The target was a DUF2247 domain-containing protein from Pseudomonadota.

Target sequence: MSAFDVMKQTNQLNWHTLLVGFECGWCKKKNLIAYAETCLMQTGNEIDSDLITIASGEEIPEDELVSIGSHFLEVQGHPMSQEAKNESIEKWRFAHLVWLLQCHVSDEEKISLLQELYAQFGFPDDMASCSIYSSNGVDPLVAAGHVVESLSRRLKLL

Starting minibinder: SKNILDLKEAFSLIKRVVKSLPLSEEKIGSILVEALKRIKEKYKNGEEVSVEDVLKIIEELEREQ

Folding the sequences together gives this model.
């Protein structure tokens, strides 16, 4: 199971989260192509040329695919604003934490992965108690659980 | 039976055949769009779509240019 699988299971996959995830390496070109195919199969009469290009984009460079996807969002009236990017990153942070807490590895290994996630997401303030260097005495994994709960409420994922 | 395609399989065949044509990217894109429209209409009408149906549609679209 992966953070991408958590995004899928929690119905958080959309063009914003997919493009952010693709840029950040959290999902792959095949995931973007598959999502475009799904959109094409669900839409009725109008076939968007950007969607066709993405859905057939196996040989298109990553930066071109991101550009095409961003253009598609802009034409649809849902541009990839900084606020949309920030919200998408928060959804991916939630997914990574859920994935980590569900891993079938030792608590020691989970705590190590948690430190990597803490750094990867830029040491967010709400994860300060997840640090092994925190002086507040809280188990880092318990702190991570609290972050997941807080994110879930803020992002309305329940 | 084994020549009958679902929508995902039909689109995959459309991509493979159309992208191999000696046409500009603009014309390839146009044919992809139109071929998918025709295939979706067949499925909407409850029709089965065969490999031959897909190939015929692409041939017709290539001629129409």
């Amino acid at each position: 199971m992966s953070a991408f699988d958590v995004m899928k299971q929690t119905n958080q996959l959309n063009w914003h989260t997919l493009l952010v995830g693709f840029e950040c390496g959290w999902c792959k070109k095949k995931n973007l192509i598959a999502y475009a195919e799904t959109c094409l199969m669900q839409t009725g009469n109008e076939i968007d040329s950007d969607l066709i290009t993405i859905a057939s984009g196996e040989e298109i460079p990553e930066d071109e695919l991101v550009s095409i996807g961003s253009h598609f969002l802009e034409v649809q009236g849902h541009p990839m604003s900084q606020e949309a990017k920030n919200e998408s990153i928060e959804k991916w942070r939630f997914a990574h934490l859920v994935w980590l807490l569900q891993c079938h590895v030792s608590d020691e290994e989970k705590i190590s992965l948690l430190q990597e996630l803490y750094a990867q997401f830029g040491f967010p303030d709400d994860m300060a108690s997840c640090s092994i260097y925190s002086s507040n005495g809280v188990d880092p994994l318990v702190a991570a659980g609290h972050v997941v709960e807080s994110l879930s409420r803020r992002l309305k994922l329940l | 039976s084994k020549n009958i395609l679902d929508l995902k399989e039909a689109f995959s065949l459309i991509k493979r055949v159309v992208k191999s044509l000696p046409l500009s990217e603009e014309k390839i894109g146009s044919i992809l769009v139109e071929a998918l429209k025709r295939i979706k209409e067949k499925y909407k009408n409850g029709e089965e779509v065969s490999v031959e149906d897909v190939l015929k549609i692409i041939e017709e679209l290539e001629r129409e240019q």

All structures and outcomes here were predicted rather than measured, and real binding may differ.

## Trial 1: K8->E + F11->L + K19->I

Three mutations went into the binder's first helix. F11 had rested against target E37, L40, I52 and A55, while K8 only grazed E37 and M41. K19 had hydrogen-bonded to the target's S56 backbone and formed a salt bridge with E58.

The variant was expected to bind less avidly than the starting binder, which remained the working design. It found no reliable placement on the target. Losing the aromatic ring or the positive charges could have been responsible, but the effects could not be separated.

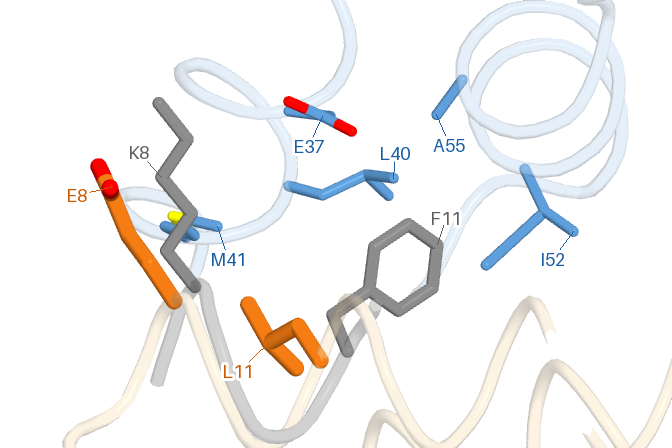
F11->L and K8->E overlaid on the earlier pose, with old side chains gray, new ones orange, and target E37, L40, M41, I52 and A55 blue. These views use one predicted model apiece and draw its polar contacts as dashes; some don't hold up in repeat predictions, and the text doesn't count them.

## Trial 2: S12->R

S12->R replaced a first-helix serine that had no lasting contact with the target.

With it, the binder was predicted to outbind the working design, and the mutation was kept. R12 lay against target E37 and formed a salt bridge, probably helping by reaching a charge that serine could not. Binder K8 also gained a hydrogen bond to target T38, and binder L36 met target M41.

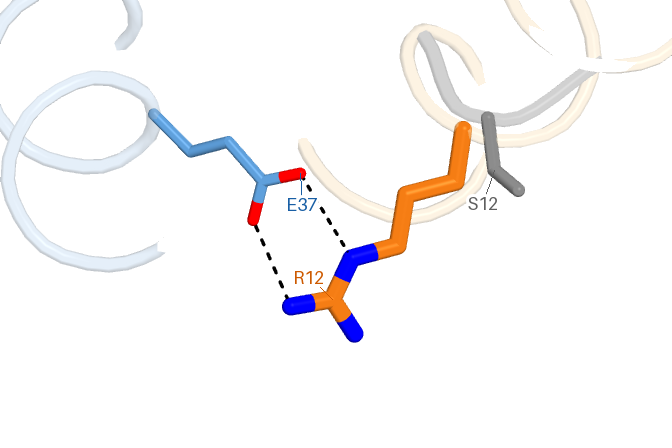
S12->R beside target E37.

## Trial 3: G29->L

G29->L added a side chain in the second helix, where glycine had made no consistent contact.

Modelled binding rose, and L29 joined the working design. The leucine only brushed target I52, T53 and S56, so contacts explained little. It may have steadied the binder, since leucine favors a helix much more than glycine does.

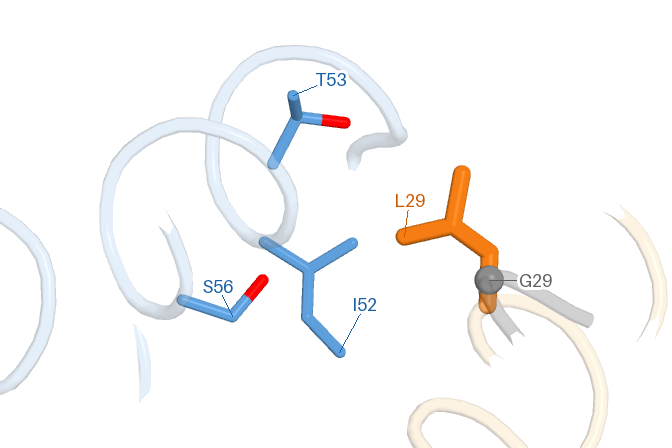
G29->L with target I52, T53 and S56.

## Trial 4: K40->F

K40->F changed a second-helix lysine that had hydrogen-bonded to the backbone of target L40, T43 and G44 and to the T43 side chain, while leaning on I47.

The variant was expected to bind far less avidly than the working design and was discarded. No dependable pose emerged. Lysine's amino group can donate hydrogen bonds to carbonyls exposed where a helix ends in a loop, and a phenyl ring probably left that spot unanchored.

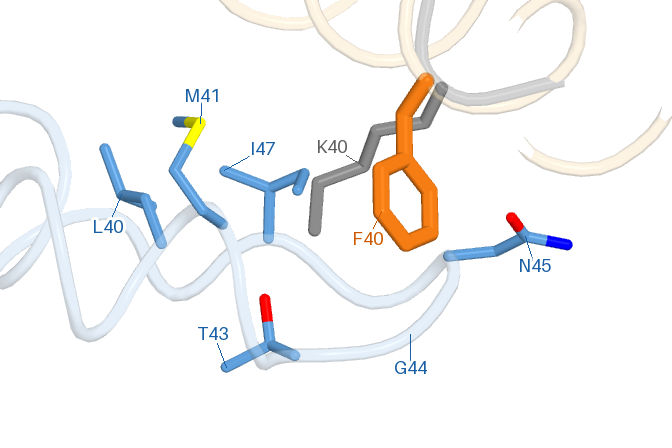
K40->F overlaid on the earlier pose, near target L40, T43, G44 and I47.

## Trial 5: K40->L

K40->L put a smaller hydrophobic residue in place of the same lysine, with its hydrogen bonds to target L40, T43 and G44.

This binder was predicted to underperform the working design, so K40 stayed. Leucine settled against target L40, I47 and I52, but the pose shifted and binder F11 lost hold of L40 and I52. New hydrophobic contacts apparently could not replace the polar anchor.

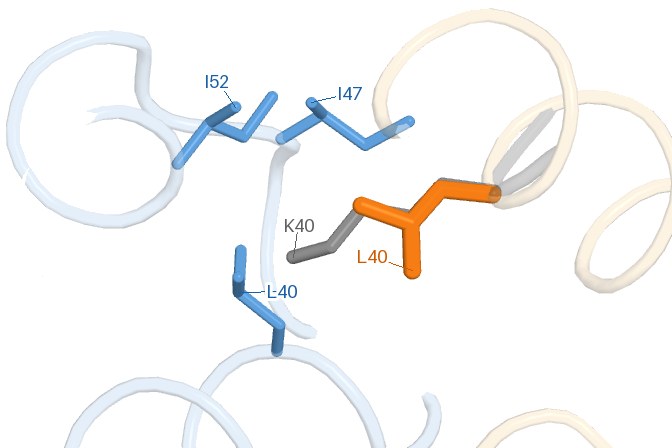
K40->L with target L40, I47 and I52, the old binder overlaid on the new pose.

## Trial 6: L36->I

L36->I reshaped a second-helix side chain that had nestled among target L40, M41 and I47.

Computed binding dropped sharply, and L36 was retained. Isoleucine only skimmed target I47, and binder F11 lost contact with target I52. Isoleucine branches closer to the backbone than leucine does, so it probably put too little bulk at the far end of the site.

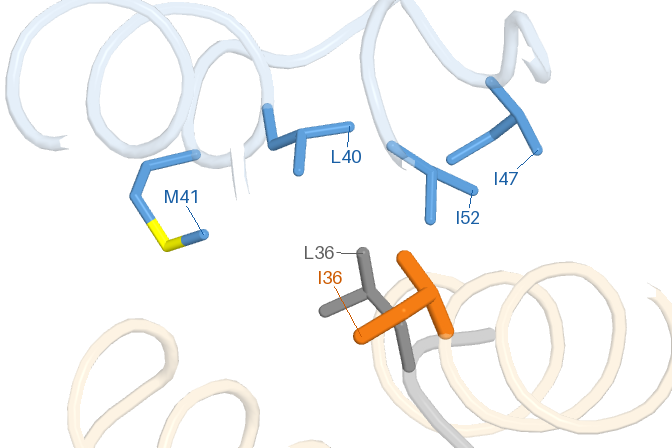
L36->I with target L40, M41, I47 and I52.

## Trial 7: K15->N

K15->N shortened and neutralized a first-helix lysine. K15 had formed salt bridges with target E37 and E58, hydrogen-bonded to the A55 backbone and rested on S56.

The variant was expected to bind much less avidly than the working design and was set aside. It docked differently, with N15 touching target I47 and hydrogen-bonding to the G44 backbone. Asparagine likely lacked the reach and charge to hold the binder between the glutamates.

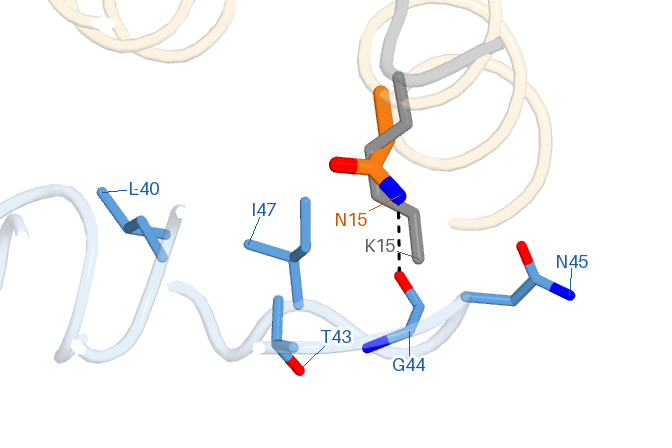
K15->N near target G44 and I47, the old binder overlaid on the new pose.

## Trial 8: R12->K

R12->K preserved the charge of the arginine that had lain along target E37 and paired with it.

With lysine, the binder was predicted to fall far short of the working design, so R12 stayed. The salt bridge survived, but the packing against E37 disappeared, as did links from binder K8, K19 and L36 to target T38, E59 and M41, respectively. Arginine's broad, flat tip seemed to matter beyond its charge.

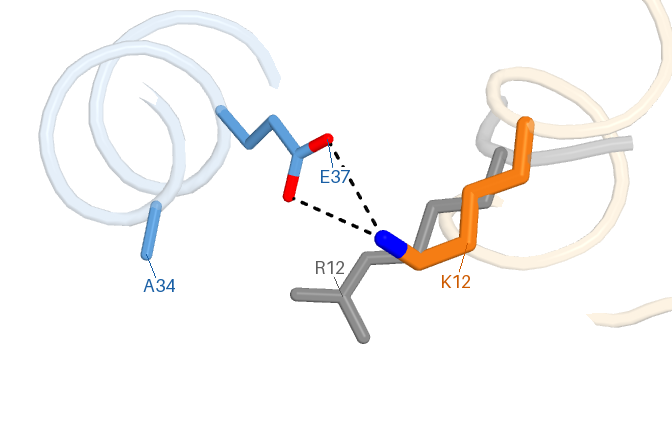
R12->K with target A34 and E37.

## Trial 9: L36->K + K37->E + K40->F

These mutations changed second-helix residues that had all touched target I47. L36 had also contacted target L40 and M41, and K40 had hydrogen-bonded to L40, T43 and G44.

Modelled binding fell steeply, and none was kept. The binder had no convincing docked position. K40->F alone had done the same, so the parts played by the other two were unknown.

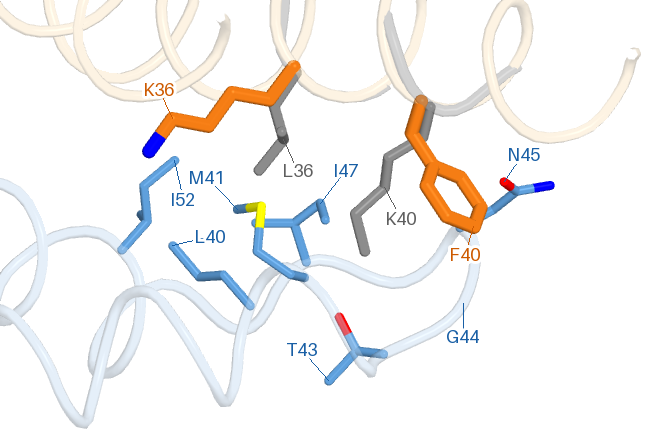
K40->F and L36->K overlaid on the earlier pose, near target L40, M41, T43, G44 and I47.

## Trial 10: L7->E

L7->E introduced an acid in the first helix, where leucine had leaned on target M41.

The variant was expected to bind far less avidly than the working design and was dropped. E7 still touched M41, but binder L36 no longer did, and binder K40 lost its hydrogen bonds to the target's T43 side chain and G44 backbone. A charge beside the hydrophobic methionine may have unsettled the surrounding contacts.

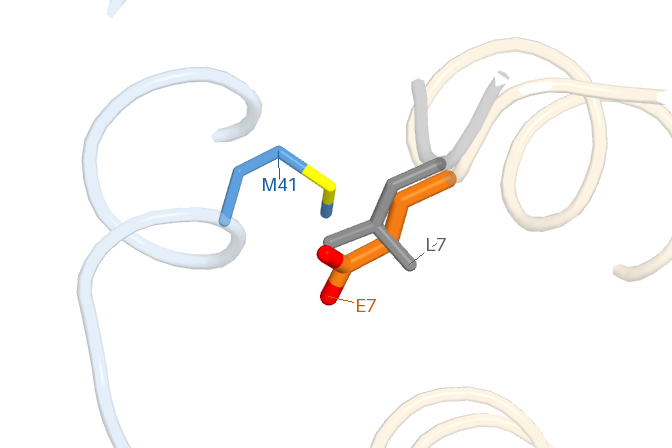
L7->E beside target M41.

## Trial 11: K27->S

K27->S replaced a second-helix lysine with no persistent target contact.

This binder was predicted to track the working design closely, and the mutation was not adopted. Serine did not engage the target either, suggesting that the position lay outside the interface.

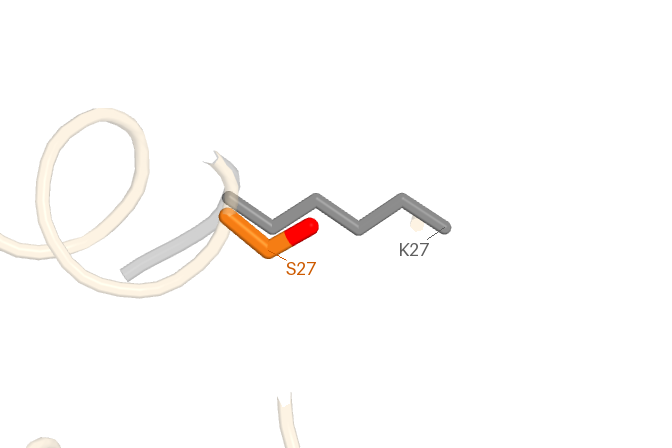
K27->S, with no target residue near enough to draw.

## Trial 12: K15->Y

K15->Y placed an aromatic ring where lysine had bridged target E37 and E58 and contacted A55 and S56.

Computed binding dropped greatly, so K15 remained. The variant could not be placed with any certainty. Tyrosine is much longer than asparagine but also uncharged, which pointed to a need for positive charge here.

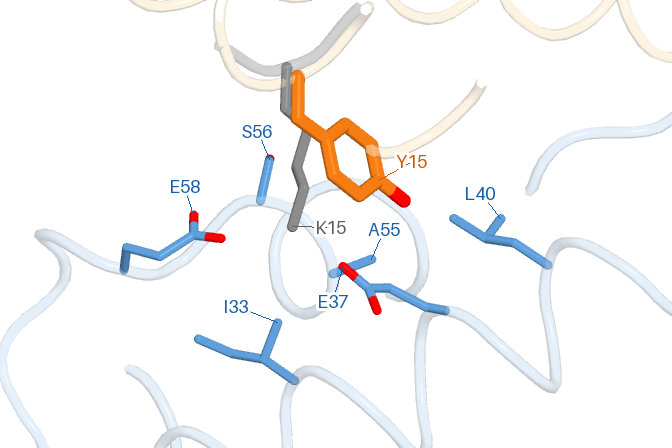
K15->Y overlaid on the earlier pose, near target E37, A55, S56 and E58.

## Trial 13: L32->I

L32->I swapped a second-helix leucine, which had sat against target I52, for its isomer.

The variant was expected to bind much less avidly than the working design and was rejected. I32 still touched I52, and the only contact lost was the salt bridge from binder K19 to target E59. The contacts did not explain so large an effect.

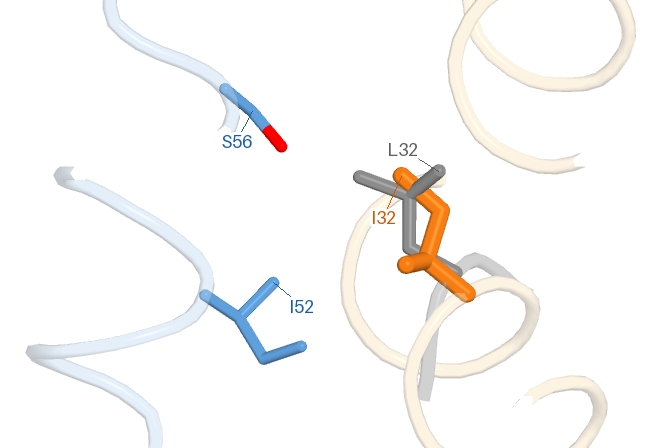
L32->I with target I52 and S56.

## Trial 14: K15->R

K15->R put a bulkier positive group where lysine had paired with target E37 and E58.

With arginine, the binder was predicted to underperform the working design, and lysine again stayed. R15 kept the contacts with target E37, A55 and S56 but missed E58, while binder K19 lost its salt bridges to E58 and E59. Keeping the charge probably made this less costly than asparagine or tyrosine, but lysine's compact tip seemed to fit best.

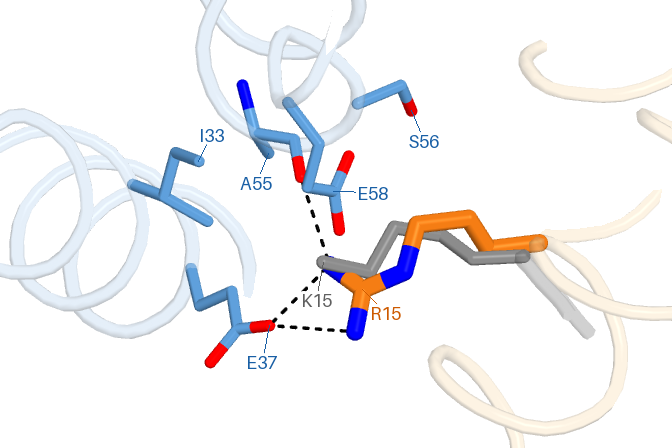
K15->R with target E37, A55, S56 and E58.

## Trial 15: L36->A

L36->A trimmed the leucine spanning target L40, M41 and I47 to a methyl group.

Modelled binding fell sharply, and the working design was unchanged. Alanine reached only I47. Like isoleucine, it gave up L40 and M41, supporting the idea that leucine's reach was what counted.

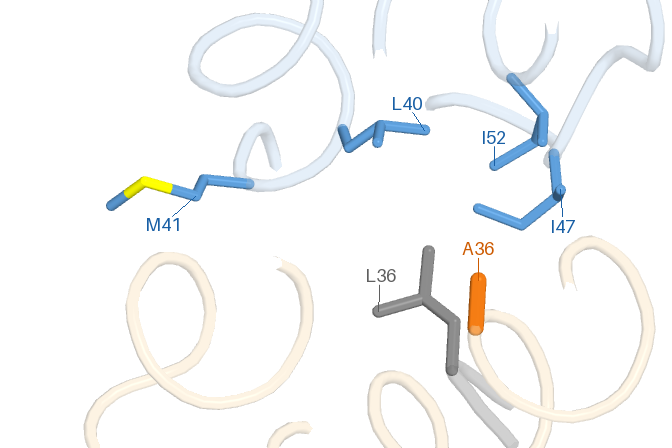
L36->A with target L40, M41, I47 and I52.

## Trial 16: K8->L + E25->R + V33->K

In the first helix, K8 had hydrogen-bonded to target T38. In the second, E25 had no stable partner on the target, and V33 had touched I47 and I52.

The triple variant was expected to bind more avidly than the working design and replaced it. L8 lay against target E37 and M41, while R25 reached I60 and formed a salt bridge with E64. K33 kept valine's contacts and added packing and a hydrogen bond with target S49. Binder L29 also settled onto target T53. The broader interface probably helped, though no single mutation could be credited.

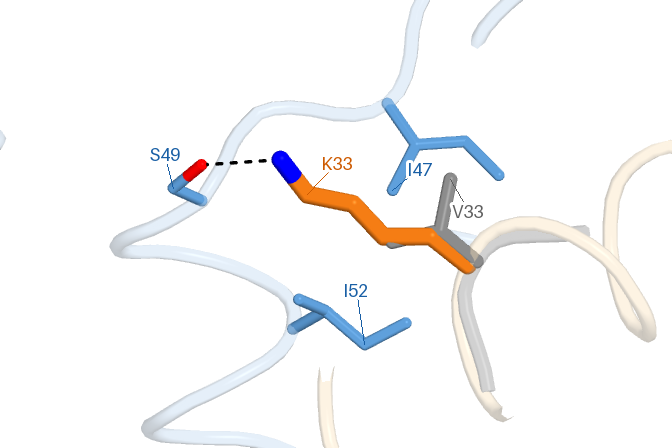
V33->K with target I47, S49 and I52.

## Trial 17: K44->Q

K44->Q neutralized a second-helix lysine that had made no regular contact with the target.

This binder was predicted to stay about level with the working design, so K44 was retained. Q44 hydrogen-bonded to target N45, while binder K33 lost its packing against target S49. The new bond may have offered little over bonding to water.

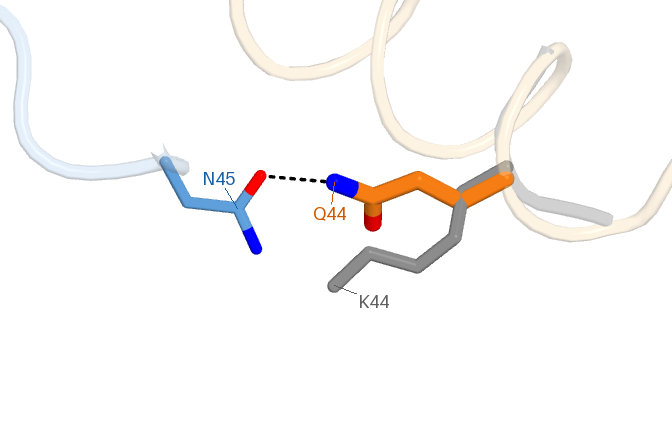
K44->Q beside target N45.

## What this target wants from a binder

The best design came from trial 16 and carried K8->L + S12->R + E25->R + G29->L + V33->K. It was predicted to bind far better than the starting binder, with a confidently modelled interface.

Final sequence: SKNILDLLEAFRLIKRVVKSLPLSREKILSILKEALKRIKEKYKNGEEVSVEDVLKIIEELEREQ

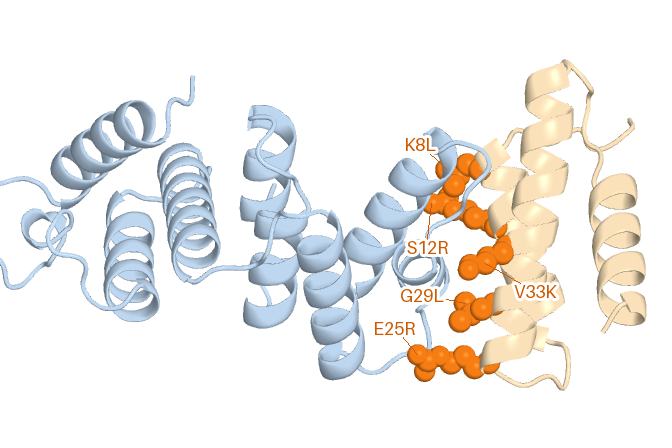
The final complex, with the target pale blue, the binder pale orange and the side chains that differ from the start as orange spheres.

The predictions favored hydrophobic side chains over target L40, M41, I47 and I52, supplied by binder L7, L8, F11, L29, L32 and L36. Shape appeared to matter too: leucine was strongly preferred to isoleucine at positions 32 and 36, and to alanine at 36. Positions 8 and 11 were never mutated alone, so their individual preferences were less certain.

Around that patch, the predictions favored long, positive side chains chosen to suit each site. Arginine did best at binder position 12, against target E37. Lysine did best at 15, between target E37 and E58, and at 40, where it hydrogen-bonded to the target backbone. Binder K19 paired with target E58 and E59, R25 with E64, and K33 hydrogen-bonded to S49, although their contributions were not isolated.

The modelled results argued against an acid at position 7, neutral residues at 15 and hydrophobic ones at 40. They also warned against assuming that a conservative swap is harmless, since every exchange tried between lysine and arginine, or from leucine to isoleucine, lowered predicted binding.